User: A lone arginine sits among many acidic residues at a site on the protein with UniProt accession B1L550. What suits a minibinder to this surface?

Target: MRLPEELLERARDIHSEAPSHRIKLDRVGSFGLKVPVEFKGFLLLAEADVWVSLPEGRRGVDLSRQVEAIYELSNPPKDPFSLCREAAISLLEKLNYADSSGVSIRFDAPLQDGESLKYYGVEISSIASDEIINKIRVEILGMTACPCTAELIRAYKSSEIAATHTQRSLGILEVSTKAEHPDPDKLASIIERAMSSPLRTYTKRPDEGGLVIRSLSNARLAEDVVREMIHLFLEEFGHLPEDTHILAAVRSMESVHMHDIYAERSFSLDEIRKEISSH

Starting binder: GEIRVTVEIEKDGKRIRFFYRFTSPEELEKALKEIERIIRMKGADRVRITVEASSEEEAERLADELRELAERLGYDEIEVTREGNRFTVEAERE

Predicted starting complex, target first:
Amino acid sequence: MRLPEELLERARDIHSEAPSHRIKLDRVGSFGLKVPVEFKGFLLLAEADVWVSLPEGRRGVDLSRQVEAIYELSNPPKDPFSLCREAAISLLEKLNYADSSGVSIRFDAPLQDGESLKYYGVEISSIASDEIINKIRVEILGMTACPCTAELIRAYKSSEIAATHTQRSLGILEVSTKAEHPDPDKLASIIERAMSSPLRTYTKRPDEGGLVIRSLSNARLAEDVVREMIHLFLEEFGHLPEDTHILAAVRSMESVHMHDIYAERSFSLDEIRKEISSH
Amino acid sequence: GEIRVTVEIEKDGKRIRFFYRFTSPEELEKALKEIERIIRMKGADRVRITVEASSEEEAERLADELRELAERLGYDEIEVTREGNRFTVEAERE
Repeated sequence: MRLPEELLERARDIHSEAPSHRIKLDRVGSFGLKVPVEFKGFLLLAEADVWVSLPEGRRGVDLSRQVEAIYELSNPPKDPFSLCREAAISLLEKLNYADSSGVSIRFDAPLQDGESLKYYGVEISSIASDEIINKIRVEILGMTACPCTAELIRAYKSSEIAATHTQRSLGILEVSTKAEHPDPDKLASIIERAMSSPLRTYTKRPDEGGLVIRSLSNARLAEDVVREMIHLFLEEFGHLPEDTHILAAVRSMESVHMHDIYAERSFSLDEIRKEISSH
Repeated sequence: GEIRVTVEIEKDGKRIRFFYRFTSPEELEKALKEIERIIRMKGADRVRITVEASSEEEAERLADELRELAERLGYDEIEVTREGNRFTVEAERE
């Protein structure tokens, strides 16, 4: 049923009224929108959130215009990073009473794995005001091998036997910066290289044997995986602004325990460089 | 070397400022295309782009490119100021 349009002339514009309680709101938005994106030649289904700030003197946000802002920019599908930043700016234009806007976009990114693909998690956001702050979070699984058990087994048997427990570990890099979003494939590569070995979609026996040997030869504590992620991040992204914030973390699903191990460090580029140079 | 870009766009008295820092020509080309799209979408009255290039030769070339971009975008008052590796393009329209 469609209501007569002349009713618009008789109805109050609820959104433009002043609220009973003059309290500004930080985020008012539409969350869980489905949007298509094009990422490195792949057409992907992403999930997006869009929001704006709401000043104390305005009762409501035109939520349909928020949805319009991102959907207008998502057809035809385009690069999710450009979509994210451009939509954040478009929100400020369309909703001119807002002091700030935000967009987040989440998708599973494909990564070449021999003749097949594997996937890792990406979430990006852009917060626009008088400047733009860009954030990216990358999560990818790798393999870790316990160095403590490896050393114990070496001591028990001759050097002819190398063994330890291995497990899947989730590596996390999160970056917040005034510059453009870092390339998620480079972040994923940093995480994988910090692990004992990458995970594969599948392997044949000769390749699987090599993967196992690599993991045993590169056994690392969860703490040292985080340290290696930071080292590799600084080599690749040390050029970012000094106030860029990073979180590096690992959640290891230890194969010999009923619980997980977690290690984390957050820092700014300025902070970590001072810390490293003091040694 | 490293290239730094600061963009300031103004429409109806409201400003937005954003930054790029990169080390490759591919990143620069992508950034310039994004800057053009944002300026067209915003319909800015005034644009200011400051670039710190990696060399004087690169700064001169980029300044020419950004002047041409401002002309294509329809700005009728364009001023370019260069000091060594650094330049600023200021563009205005009614």

Advisor: Every gain, loss or tie described here is a computed estimate, and the structures are likewise modelled rather than measured.

User: What do the binder mutations F19L, I38V and K42L do?

Advisor: F19 lies on strand 2, and I38 and K42 on helix 1. Their partners are unknown because the starting binder cannot be placed reliably. The mutant fares just as poorly in silico and remains unplaced, so the start stays the running best.

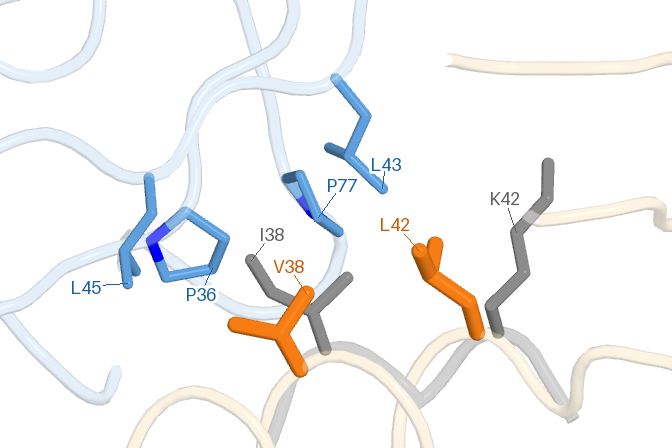
I38V and K42L with target P36, L43, L45 and P77, the old binder laid onto the new pose (old side chains gray, new orange, target blue). Dashes in these pictures mark polar contacts in a single prediction; the description keeps to bonds found in a majority of the models.

User: And Y20H with T23N?

Advisor: Neither Y20 on strand 2 nor T23 in a loop has assignable contacts. Predicted affinity is equally poor, and the pair is dropped.

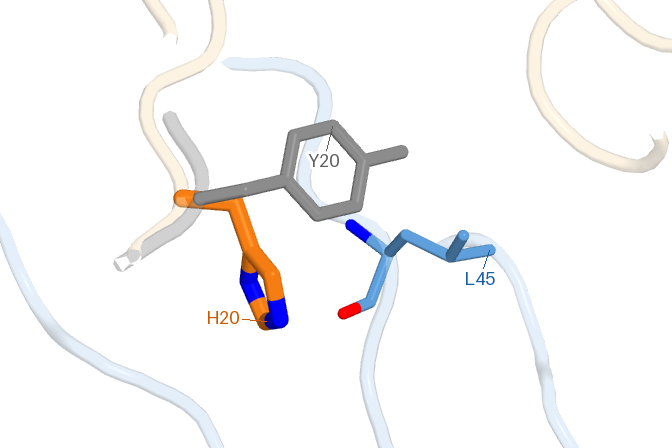
Y20H with target L45, the old binder overlaid on the new pose.

User: What about K14L and M41T?

Advisor: These remove a charge from strand 2 and shorten a side chain on helix 1, both without known partners. The prediction is no better and the placement still uncertain, so the start stands.

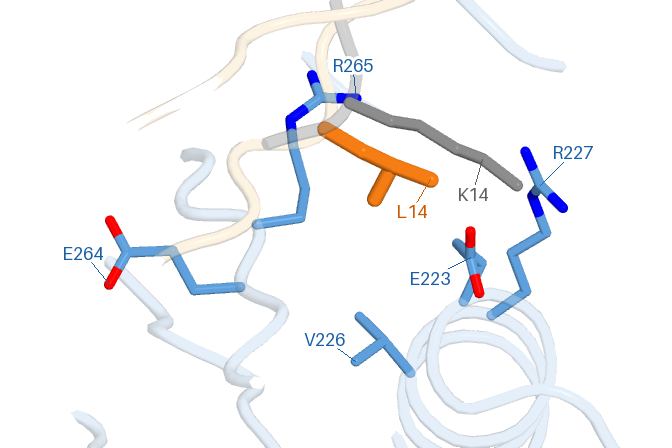
K14L with target E223, V226, R227, E264 and R265, the old binder superimposed.

User: How about E2T, R4I and F19L?

Advisor: E2 in a loop, R4 on strand 1 and F19 have no defined contacts. This mutant outperforms the start in silico and becomes the running best. It still docks unreliably, so contacts cannot explain the gain.

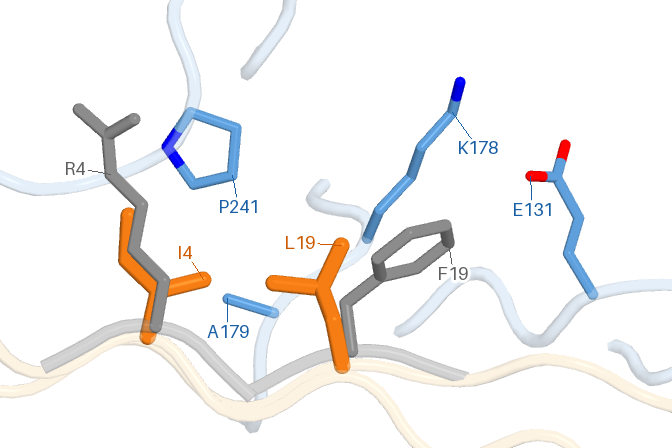
F19L and R4I with target E131, K178, A179 and P241.

User: What happens with R37L, I38V and K42R?

Advisor: All three alter helix 1, whose partners are unresolved. They are predicted to destabilize the complex and are discarded, with no dependable structure to say why.

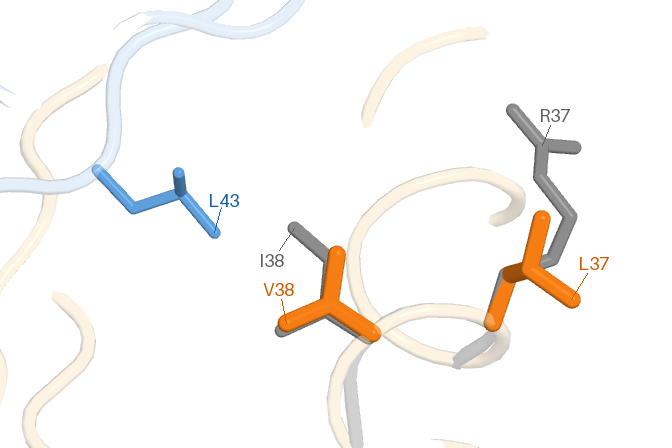
R37L and I38V with target L43, the old binder superimposed.

User: And R21M, F22Y and E34H?

Advisor: R21 and F22 sit on strand 2 and E34 on helix 1, none with established contacts. Predicted affinity is lower, so the running best stays. Two charged side chains are gone, but the cause is unclear.

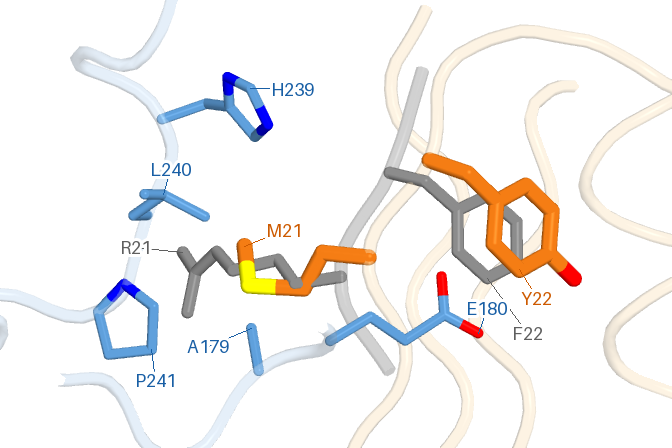
R21M and F22Y with target A179, E180, H239, L240 and P241.

User: What of T2E, I4R, M41R and K42F?

Advisor: Two mutations restore starting residues and two change helix 1, all at positions without known partners. The set is predicted to stabilize the complex greatly, giving a new running best with a well-defined pose.

Binder R41 forms a salt bridge with target E72 and rests against L73, while binder F42 lies against target I89 and E93. Binder E2 only grazes target H239, and R4 has no lasting contact. Charge pairing and nonpolar packing from the helix probably drive the gain, though no mutation is isolated.

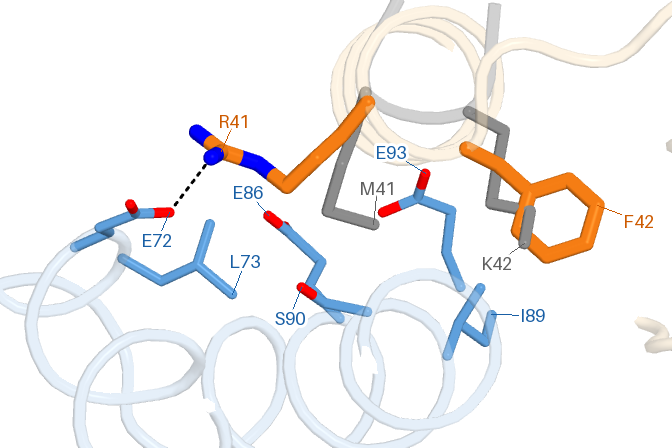
M41R and K42F with target E72, L73, E86, I89, S90 and E93.

User: What does E34R do alone?

Advisor: Binder E34 hydrogen-bonds to target S82 and pairs with R85, the lone arginine, while lying against the like-charged E86. The mutant underperforms severely in silico and is rejected. Its pose is no longer reliable, suggesting that the bonds to S82 and R85 outweigh any repulsion from E86.

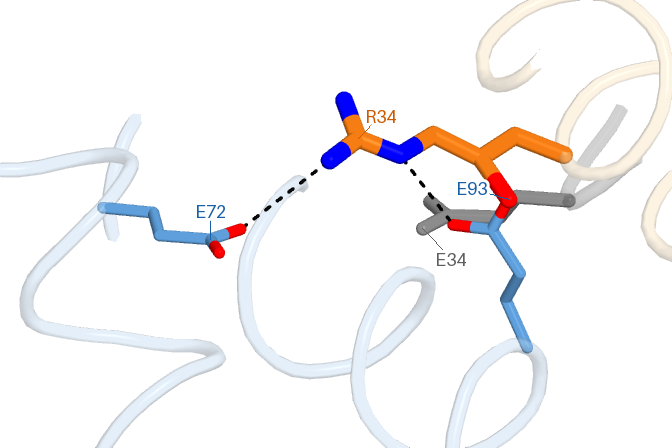
E34R with target E72 and E93, the old binder overlaid on the new pose.

User: How do K14R and A31I fare?

Advisor: Binder K14 hydrogen-bonds to the target backbone at L92, N96 and A98, while A31 on helix 1 has no steady partner. Predicted affinity is higher, and both mutations join the running best.

R14 keeps the bonds to N96 and A98 and now leans on L92. I31 brushes target E180, and binder L19 loses contact with target A179. Arginine's broad hydrogen-bonding head may suit this stretch of backbone, or isoleucine's bulk may help; their effects are not separated.

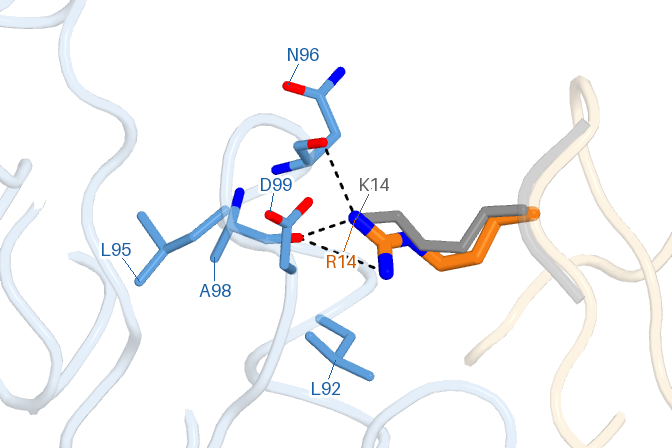
K14R with target L92, L95, N96, A98 and D99.

User: And R14K, I31A and F42T?

Advisor: This undoes the previous pair, with the contacts just described, and replaces the ring covering target I89 and E93. It is predicted to destabilize the complex strongly and is not kept.

K14 still bonds to N96 and A98, and A31 has no steady contact. T42 reaches only E93, and binder K11 loses its salt bridge to that glutamate. The loss exceeds the earlier gain from positions 14 and 31, so covering I89 probably matters.

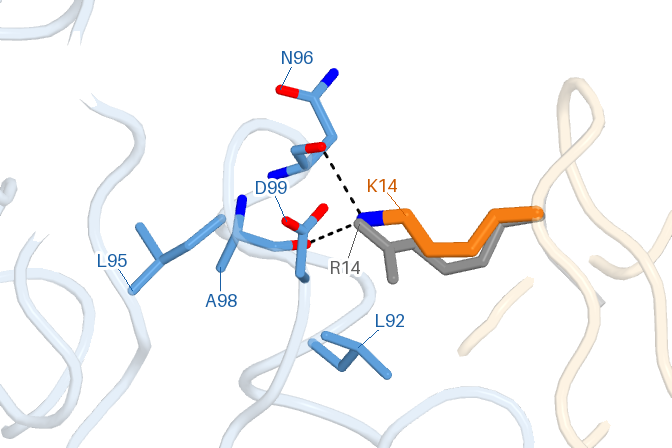
R14K with target L92, L95, N96, A98 and D99.

User: What about R21V, I31Y and L66F?

Advisor: Binder R21 touches target A179 and P241, hydrogen-bonds to the H239 backbone, and holds E180 through its own backbone. I31 grazes E180, and L66 on helix 2 has no stable target contact. Predicted affinity is about the same, leaving the running best in place.

V21 keeps the backbone bond and meets H239, while Y31 rests on E180. Binder R4 and L19 gain contacts as E2 and I16 lose some, so the changes may cancel.

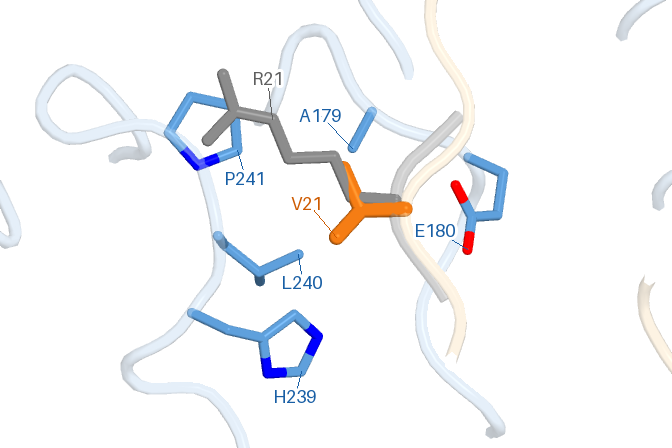
R21V with target A179, E180, H239, L240 and P241.

User: Suppose R21V comes with L19M and S24D?

Advisor: Binder L19 lies against target K178 and shares a backbone hydrogen bond with E180. R21 starts as before, and loop residue S24 has no steady partner. The mutant roughly ties in silico and is not adopted.

M19 adds target P241, V21 touches A179 and H239, and D24 stays free. Binder R17 gains a salt bridge with target E131, while binder E2 leaves H239. Both backbone bonds to E180 survive, which may explain the tolerance.

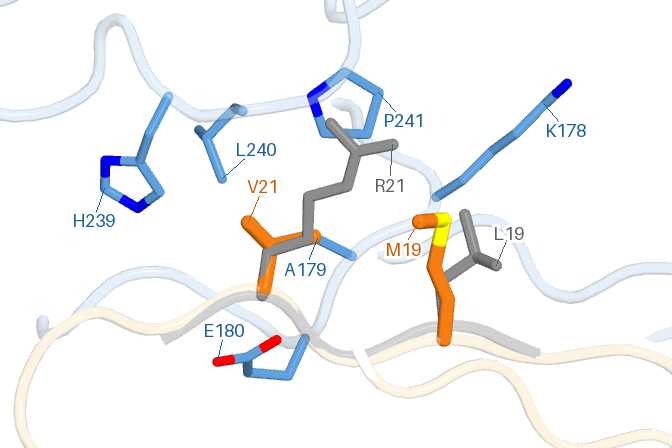
R21V and L19M with target K178, A179, E180, H239, L240 and P241.

User: What does E34W do?

Advisor: It puts a bulky ring in place of the carboxylate that engages target S82 and R85. Predicted affinity is far lower, the pose becomes uncertain, and E34 stays. Since neutral tryptophan and positive arginine both do badly, losing the carboxylate is a likely cause, though their size could also contribute.

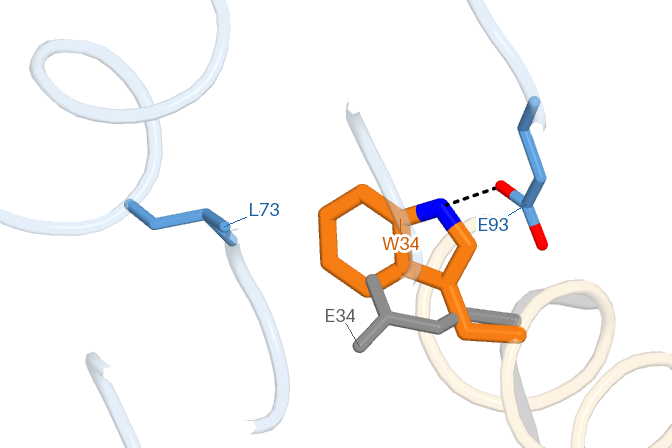
E34W with target L73 and E93, the old binder superimposed.

User: And L19M, I31Y and E56P?

Advisor: Binder L19 contacts target K178 and E180, I31 skims E180, and E56 on helix 2 has no lasting target contact. Predicted stability hardly changes, so the running best holds.

M19 keeps its backbone bond and adds target A179, Y31 leans on E180, and P56 stays clear. Binder R41 gains a salt bridge to target E86, while binder I16, R21 and R37 lose some packing, apparently an even trade.

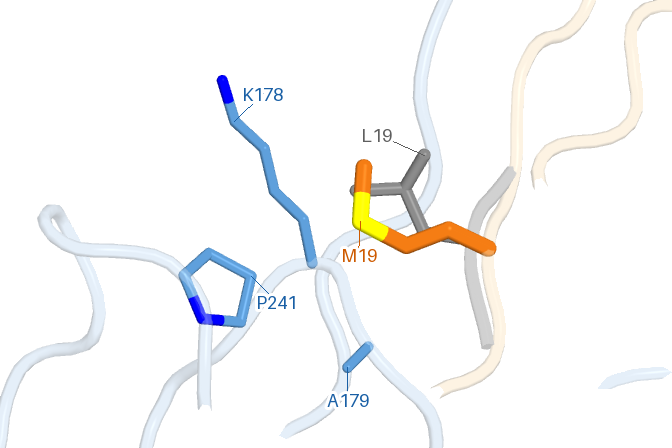
L19M with target K178, A179 and P241.

User: Which design is best overall?

Advisor: The one carrying K14R, F19L, A31I, M41R and K42F, which far outperforms the start in silico and has a confidently modelled interface.

Its sequence: GEIRVTVEIEKDGRRIRFLYRFTSPEELEKILKEIERIIRRFGADRVRITVEASSEEEAERLADELRELAERLGYDEIEVTREGNRFTVEAERE

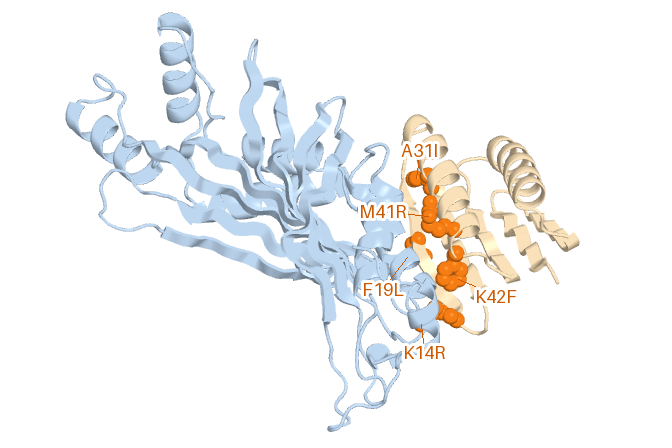
The final complex, with the target pale blue, the binder pale orange and side chains that differ from the start as orange spheres.

User: What does this target want from a binder?

Advisor: On helix 1, the predictions favor glutamate at 34 for target S82 and R85, arginine at 41 for target E72, and a large nonpolar ring at 42 over target I89. Only position 34 is tested alone. Binder R37 and K11 add salt bridges to target E86 and E93, respectively, and nonpolar I16, F18 and I38 cover the target patch of I89, L92 and I132.

On strand 2, they favor a hydrogen-bond donor such as arginine at 14, and a backbone that pairs with target D130, I132 and E180. There is room for leucine or methionine at 19 and arginine or valine at 21. They argue against replacing E34 with a bulky or positive residue and, less directly, against shrinking F42 to a small polar one.